# Mutating a minibinder against a DUF1462 family protein

The target was a DUF1462 family protein from Bacillaceae.

Target sequence: MNIDVYGAEVLCPSCVNMPSAKKTHEWLQAALDRKYPGKSIQVSYIDIYTADLKGERREFAEKVLNDEYFYPLVVLNGNVVGEGSPRLKVIYEELGKLGITSEI

Starting binder sequence: SRKELIERVIREMKQRFAQRMMHVDDDDEVDLEEVVEEFERFLREQGMLSREAEEFFRMLRREMRERGASLYKLREVKEKMKALLKIVRAQ

Folding the sequences together gives this model.
């Protein structure tokens, strides 16, 4: 099971303490590891400016670059489950649809 | 160059809006009037407040007046911001 977090390093003088896509990726990975112990849920960080992206990753990165989605963009199994921040309720629902349940 | 200025302005707008989205769910409400005031001021300061952008802001203010409210779900405000970004990028 894989969840992709798209973004870029953001330099905004007025955006103090705004989580980067990389920090969003780390936070989400830790949250899912805690909620789904023993499940293999991988959260991957995808820099939208990476030149050699292919397939679905290239498609979503291009959509972010073209302003169709705001970043950080979170994608689970081809579905957007966060635009700006992870939507944990939606993520839990989508995982449940895939038969992945937590004991807590 | 003009292209470089437009890209820089777009990037700053996206970053500022991302900060407003932090800790806000798509179903939570955001004050559209505050968003409009912030981005109209920003575009004016950058010399990028085109006739088309002014018309777009005027349309949003009319919508708020007709609705009698400025609180919109973030999902709705996202769509309005995406439309604004297209206007700015088309300069």
């Amino acid at each position: 099971m894989n969840i992709d977090v798209y973004g870029a390093e953001v330099l905004c003088p007025s955006c103090v303490n705004m989580p980067s896509a990389k920090k969003t990726h780390e936070w989400l990975q830790a949250a899912l590891d805690r909620k789904y112990p023993g499940k293999s849920i991988q959260v991957s960080y995808i820099d939208i400016y990476t030149a050699d992206l292919k397939g679905e990753r290239r498609e979503f990165a291009e959509k972010v670059l073209n302003d169709e989605y705001f970043y950080p963009l979170v994608v689970l199994n081809g579905n957007v489950v966060g635009e700006g921040s992870p939507r944990l309720k939606v993520i839990y629902e989508e995982l449940g649809k895939l038969g992945i349940t937590s004991e807590i | 160059s003009r292209k470089e200025l437009i890209e820089r302005v777009i990037r700053e707008m996206k970053q500022r809006f991302a900060q407003r989205m932090m800790h806000v769910d798509d179903d939570d409400e955001v004050d559209l009037e505050e968003v409009v005031e912030e981005f109209e001021r920003f575009l004016r300061e950058q010399g990028m407040l085109s006739r088309e952008a002014e018309e777009f802001f005027r349309m949003l203010r009319r919508e708020m007046r007709e609705r009698g409210a400025s609180l919109y779900k973030l999902r709705e405000v996202k769509e309005k911001m995406k439309a604004l970004l297209k206007i700015v990028r088309a300069q």

Every structure and effect on binding described here was computed, not measured in an experiment.

Mutant 1. Changing glutamine 15 to glutamate and glutamine 19 to alanine, both in the binder's first helix, gave a better predicted binder. Gln15 had hydrogen-bonded to the backbone of target Leu11; Glu15 also reached that of Cys12, plausibly because a carboxylate suits exposed backbone amides. Ala19 packed against target Met18, which Gln19 had only grazed, and binder Arg11 gained a hydrogen bond to the target's Glu9 backbone. This became the parent sequence.

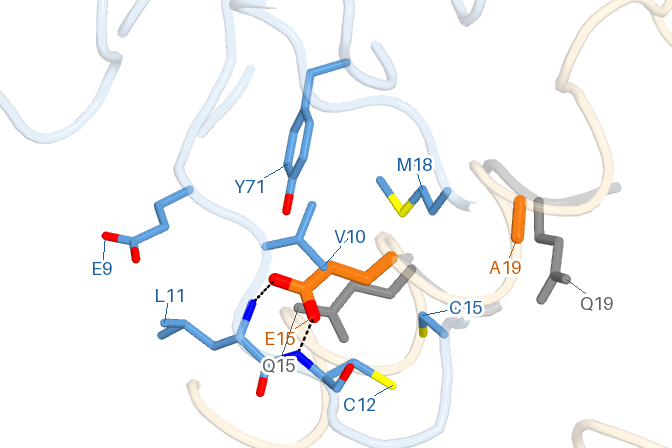
Glutamine 15 to glutamate and glutamine 19 to alanine near target Leu11, Cys12 and Met18, with old side chains gray, new ones orange and target residues blue. The close-ups each come from a single predicted structure, whose polar contacts are dashed; the discussion ignores those that don't recur across predictions.

Mutant 2. With isoleucine 10 to leucine and glutamate 15 to methionine in the first helix, the design ranked worse. Position 10 still only brushed target Asp67. Met15 lay against target Val10, Met18 and Tyr71 but could not keep the backbone hydrogen bonds, and binder Arg11 lost its contacts. Greasy packing apparently did not repay those losses.

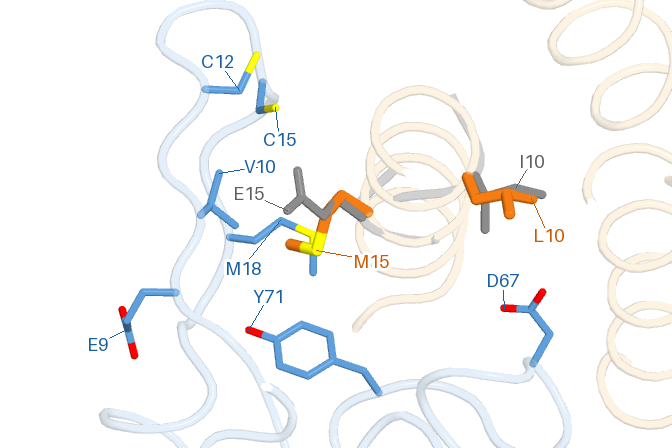
Glutamate 15 to methionine and isoleucine 10 to leucine, with target Val10, Met18, Asp67 and Tyr71.

Mutant 3. Glutamate 15 to asparagine, paired with arginine 89 to alanine in the fourth helix, scored far below the parent sequence. No reliable complex was predicted. Arg89 had formed a salt bridge with target Asp67 and a hydrogen bond to the Leu65 backbone, neither possible for alanine's side chain. Asparagine may also have been too short for the target's loop.

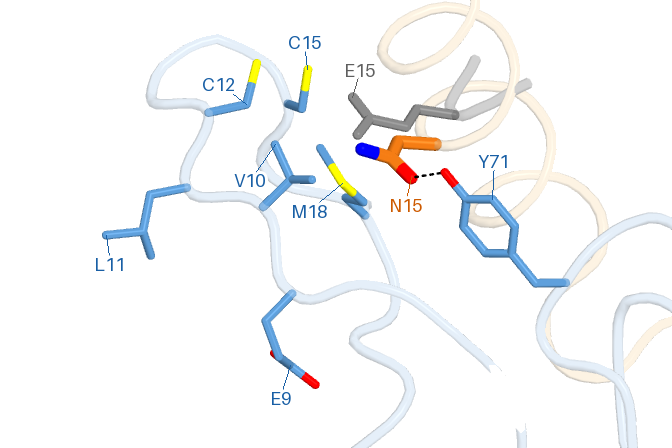
Glutamate 15 to asparagine beside target Val10, Leu11 and Cys12.

Mutant 4. Glutamate 15 to glutamine and leucine 71 to tyrosine ranked about level with the parent sequence, which was retained. Gln15 kept only the packing on target Val10, while binder Ala19 picked up target Pro19. Binder position 71, on a strand, made no lasting target contact either way. Glutamate's hydrogen bonds therefore seemed dispensable.

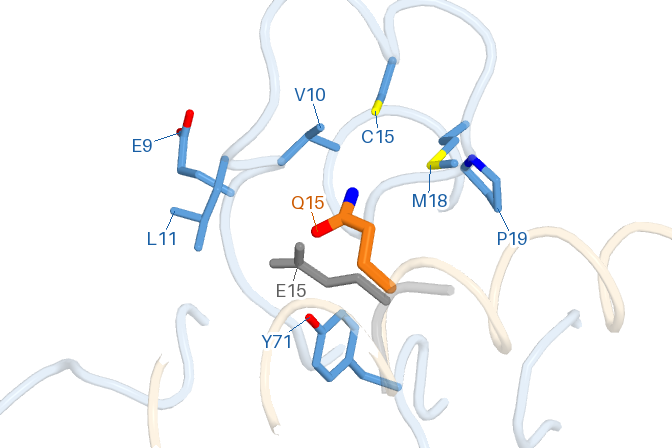
Glutamate 15 to glutamine near target Val10, Leu11 and Pro19.

Mutant 5. The fourth-helix mutations lysine 78 to tyrosine and arginine 89 to tryptophan underperformed badly in silico. Lys78 had packed on target Phe70 and held Glu83 through a salt bridge and a backbone hydrogen bond. The mutant had no dependable placement, perhaps because bulky neutral rings replaced the positive charges facing target Glu83 and Asp67.

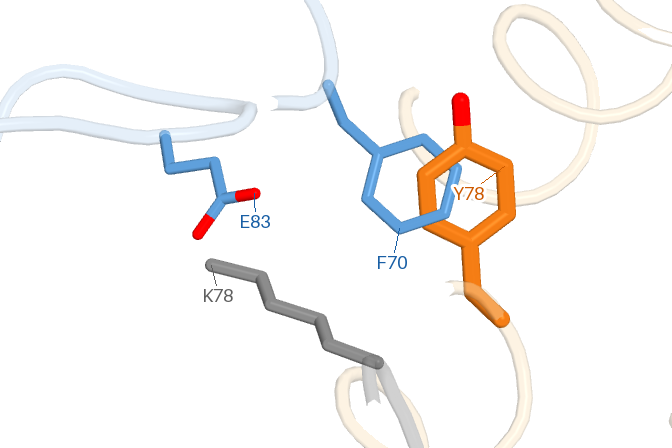
Lysine 78 to tyrosine, overlaid on the earlier design's pose, with target Phe70 and Glu83.

Mutant 6. Methionine 22 to phenylalanine, in the loop after the first helix, and leucine 85 to isoleucine, in the fourth helix, outperformed the parent sequence in silico and were carried forward. Both positions kept their target partners: Pro19 for the first, Asp67 and Phe70 for the second. Binder His23 gained packing on target Trp27, and binder Lys14 on Asp67, although Arg89 lost its backbone hydrogen bond. Aromatic rings stack well on proline, but neither mutation was tested alone.

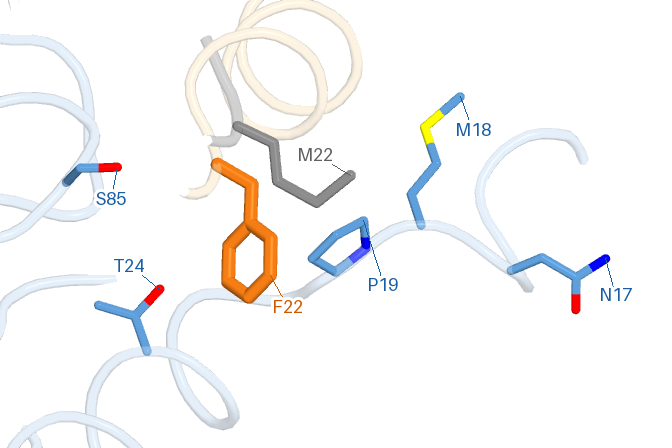
Methionine 22 to phenylalanine beside target Pro19 and Thr24.

Mutant 7. A much poorer predicted binder came from histidine 23 to glycine and arginine 89 to histidine. In the binder's loop, His23 had rested on target Trp27 and hydrogen-bonded through its backbone to Ser85; flexible glycine kept neither contact. His89, shorter than arginine and usually neutral, offered target Asp67 a hydrogen bond instead of a salt bridge.

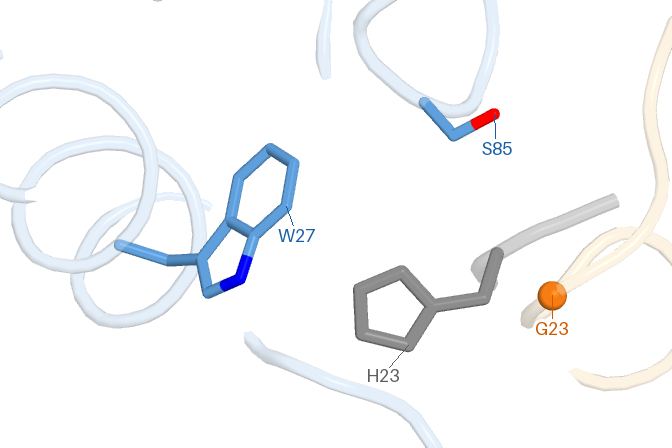
Histidine 23 to glycine, with target Trp27 and Ser85.

Mutant 8. Phenylalanine 22 to methionine together with arginine 89 to histidine ranked far worse. The complex could not be modelled with confidence. Methionine had served at position 22 in earlier designs, so suspicion fell more on losing the charge opposite target Asp67 than on losing the ring against Pro19.

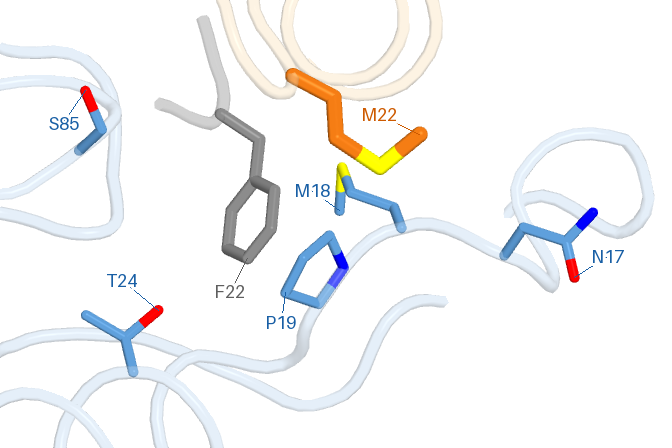
Phenylalanine 22 to methionine near target Pro19 and Thr24.

Mutant 9. The design carrying arginine 11 to methionine and aspartate 25 to glutamate scored below the parent sequence. From the first helix, Arg11 had hydrogen-bonded to the target's Glu9 backbone and packed on Leu11 and Tyr49; methionine kept only Tyr49. In the loop, Glu25 lost aspartate's salt bridge to target Arg87, suggesting that length mattered as well as charge. Binder Phe22 also slipped off target Pro19.

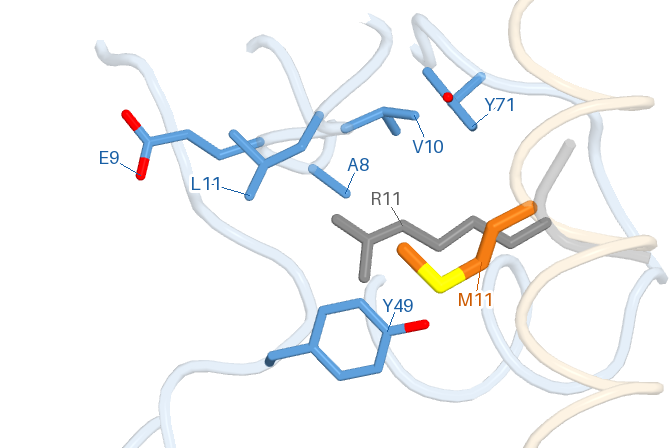
Arginine 11 to methionine among target Glu9, Leu11 and Tyr49.

Mutant 10. Arginine 11 to methionine and arginine 67 to histidine underperformed in silico. Met11 packed on target Val10 and Tyr49 but had no side-chain donor for the Glu9 backbone. Binder position 67, in the third helix, had no stable target contact before or after, making position 11 the likelier cause. Binder Lys78 also lost its salt bridge.

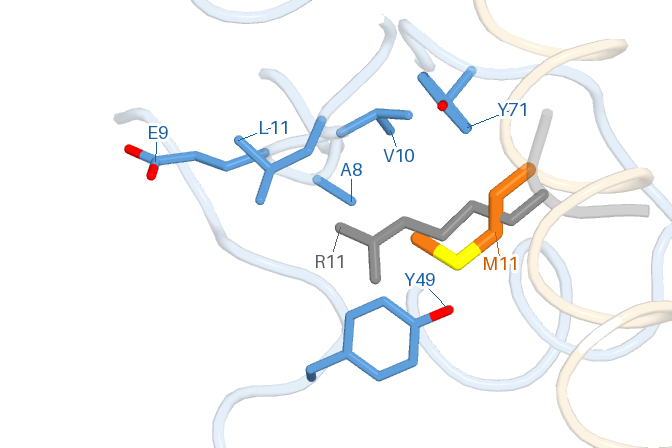
Arginine 11 to methionine, with target Glu9, Val10 and Tyr49.

Mutant 11. Combining histidine 23 to leucine with lysine 78 to methionine made a far poorer predicted binder. Leu23 preserved the contacts with target Trp27 and Ser85. Met78 still packed on target Phe70 and Glu83 but gave up the salt bridge and hydrogen bond, pointing to lysine's charged tip as the important loss. A new salt bridge from binder Asp26 to target Arg87 did not compensate.

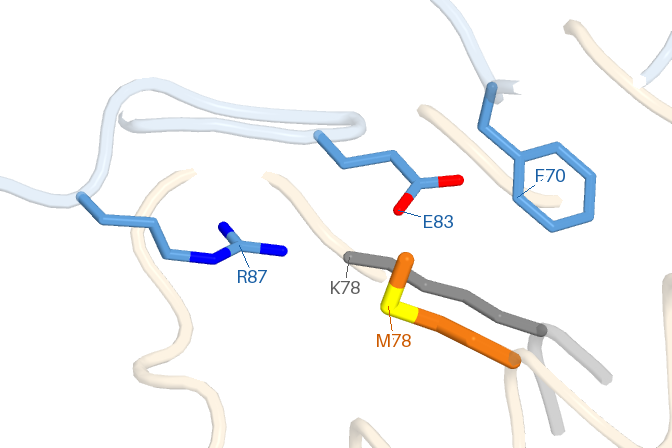
Lysine 78 to methionine, with target Phe70, Glu83 and Arg87.

Mutant 12. Arginine 11 to isoleucine plus lysine 78 to tyrosine fell far below the parent sequence in the ranking. No trustworthy binding arrangement emerged. The mutations removed positively charged side chains that had hydrogen-bonded to the target backbone at Glu9 and Glu83, and their separate costs remained unknown.

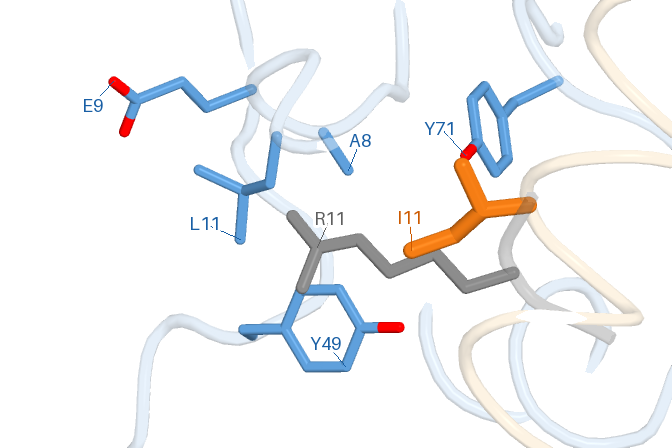
Arginine 11 to isoleucine, superimposed on the earlier design's pose, near target Glu9, Leu11 and Tyr49.

Mutant 13. Alanine 18 to glutamine, in the first helix, and arginine 89 to threonine ranked much worse. Gln18 packed on target Met18, Tyr71 and Pro72, where alanine had made little contact. However, short Thr89 scarcely reached target Asp67, and binder Lys14 lost its hydrogen bond to the Val64 backbone and its packing on Asp67 and Tyr71. Extra contact seemingly could not offset those losses.

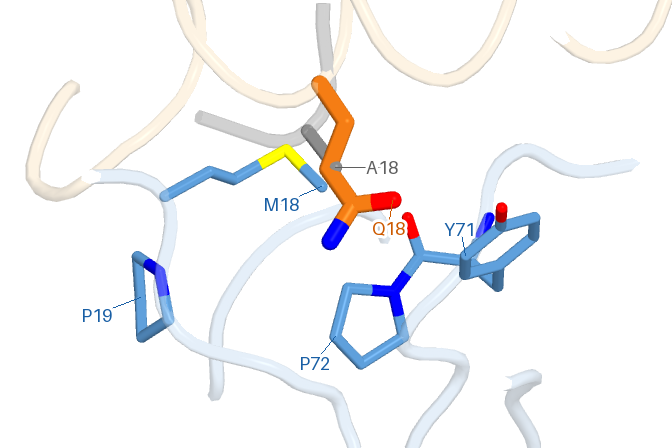
Alanine 18 to glutamine beside target Met18, Tyr71 and Pro72.

Mutant 14. Phenylalanine 17 to alanine with lysine 78 to glutamate underperformed severely in silico. The model found no convincing fit. Alanine removed a first-helix ring that had packed on target Phe70, while glutamate probably set a repelling negative charge opposite target Glu83.

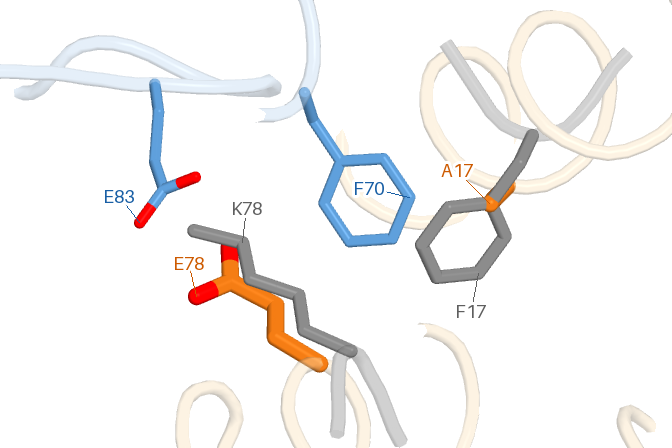
Lysine 78 to glutamate and phenylalanine 17 to alanine, with target Phe70 and Glu83.

Mutant 15. After the mutations lysine 14 to phenylalanine and arginine 89 to leucine, the design scored far lower. Its position on the target was uncertain. From the first helix, Lys14 had hydrogen-bonded to the target's Val64 backbone, packed on Phe70 and Tyr71, and joined Arg89 in pairing with Asp67. Hydrophobic replacements presumably left that acid without a partner.

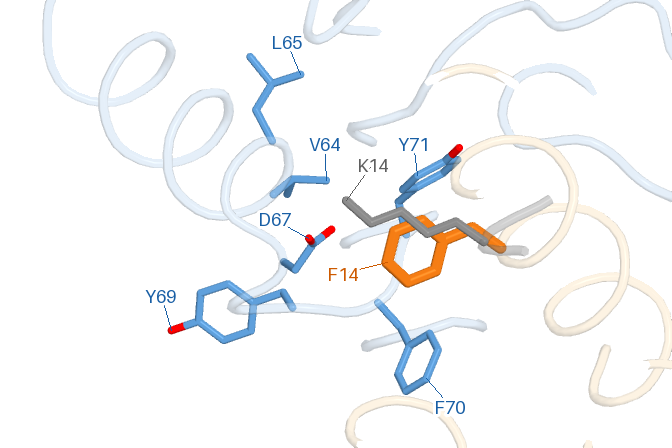
Lysine 14 to phenylalanine near target Val64, Asp67, Phe70 and Tyr71.

Mutant 16. Isoleucine 10 to methionine and phenylalanine 22 to tyrosine produced a poorer predicted binder. Tyr22 still packed on target Pro19, and Met10 lost only a glancing contact with Asp67. These small changes did not explain the result, though binder Lys14 again lost its backbone hydrogen bond and some packing.

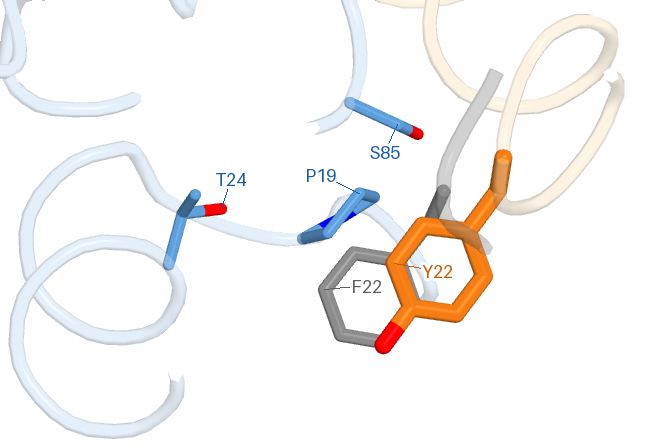
Phenylalanine 22 to tyrosine, with target Pro19, Thr24 and Ser85.

Mutant 17. Glutamate 15 to glutamine and histidine 23 to lysine scored above the parent sequence and replaced it. Glu15 had by now only packed on target Val10 and Tyr71; Gln15 kept Val10 and, able to donate hydrogen bonds, engaged the Glu9 backbone. Lys23 preserved the contacts with target Trp27 and Ser85. Binder Asp27 gained a salt bridge to target Arg87, while binder Lys14 and Ile85 stopped packing on Asp67. Glutamine had brought no gain in mutant 4, so Lys23 or the combination may have been responsible.

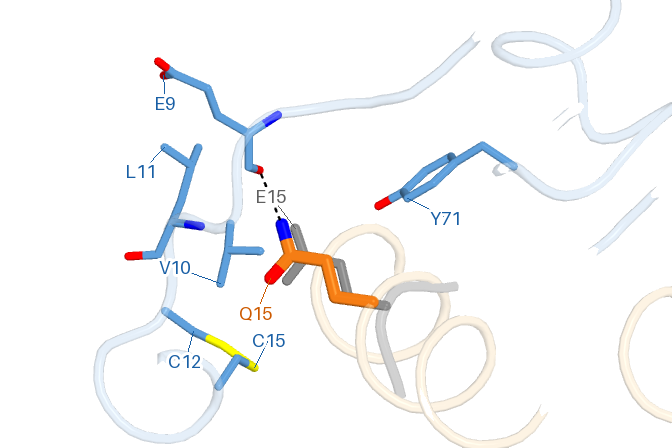
Glutamate 15 to glutamine beside target Glu9, Val10 and Tyr71.

Mutant 18. Arginine 11 to methionine with arginine 89 to histidine ranked worse. Met11 lost arginine's contacts and merely skimmed target Tyr71, and His89 again traded the Asp67 salt bridge for a hydrogen bond. Binder Gln15 gained a hydrogen bond to the target's Val10 backbone, which may have softened the drop relative to the other His89 mutants.

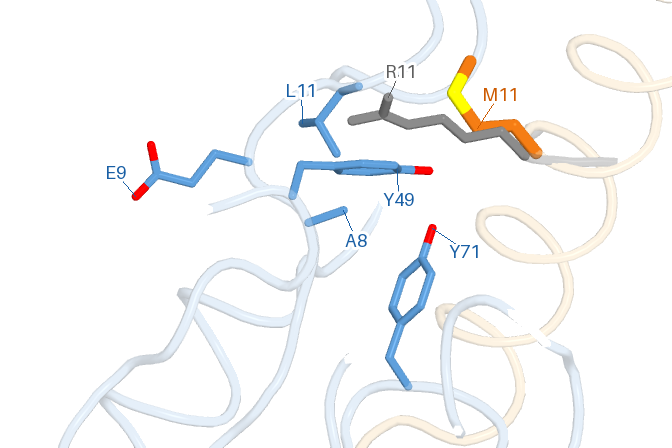
Arginine 11 to methionine near target Glu9, Tyr49 and Tyr71.

Mutant 17 was the best design overall and ranked far better than the start, with a confidently predicted interface. It differed from the start by Ala19, Phe22, Lys23 and Ile85.

Final binder sequence: SRKELIERVIREMKQRFAARMFKVDDDDEVDLEEVVEEFERFLREQGMLSREAEEFFRMLRREMRERGASLYKLREVKEKMKALIKIVRAQ

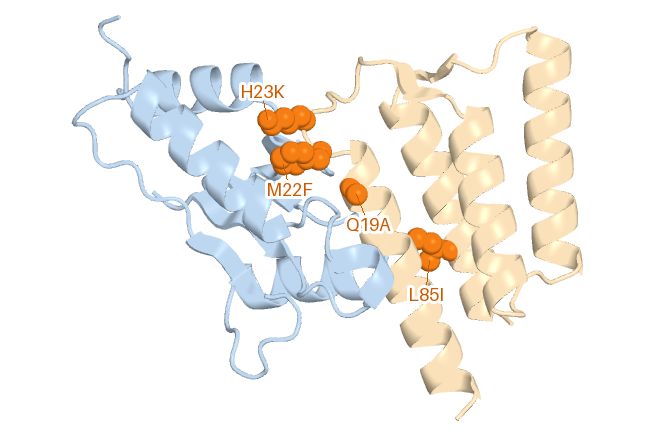
The final complex, with the target pale blue, the binder pale orange and side chains that differ from the start as orange spheres.

The predictions favored long, positively charged binder side chains opposite the target's acids: Lys14 and Arg89 at Asp67, and Lys78 and Lys82 at Glu83. Binder Phe17, Met21, Met81 and Ile85 supplied hydrophobic packing on target Phe70. Along the target's loop around Glu9, the models preferred Arg11 and glutamine or glutamate at binder position 15, with small Ala19 against target Met18. In the binder's loop, they favored Phe22 on target Pro19, a side chain such as Lys23 covering Trp27, and aspartates at 25 and 27 facing Arg87.

The changes to avoid were removing the positive charge at binder positions 11, 14, 78 or 89 and placing glycine at 23. Every such mutant was a poorer predicted binder, although mutations always came in pairs, leaving each position's individual contribution an inference.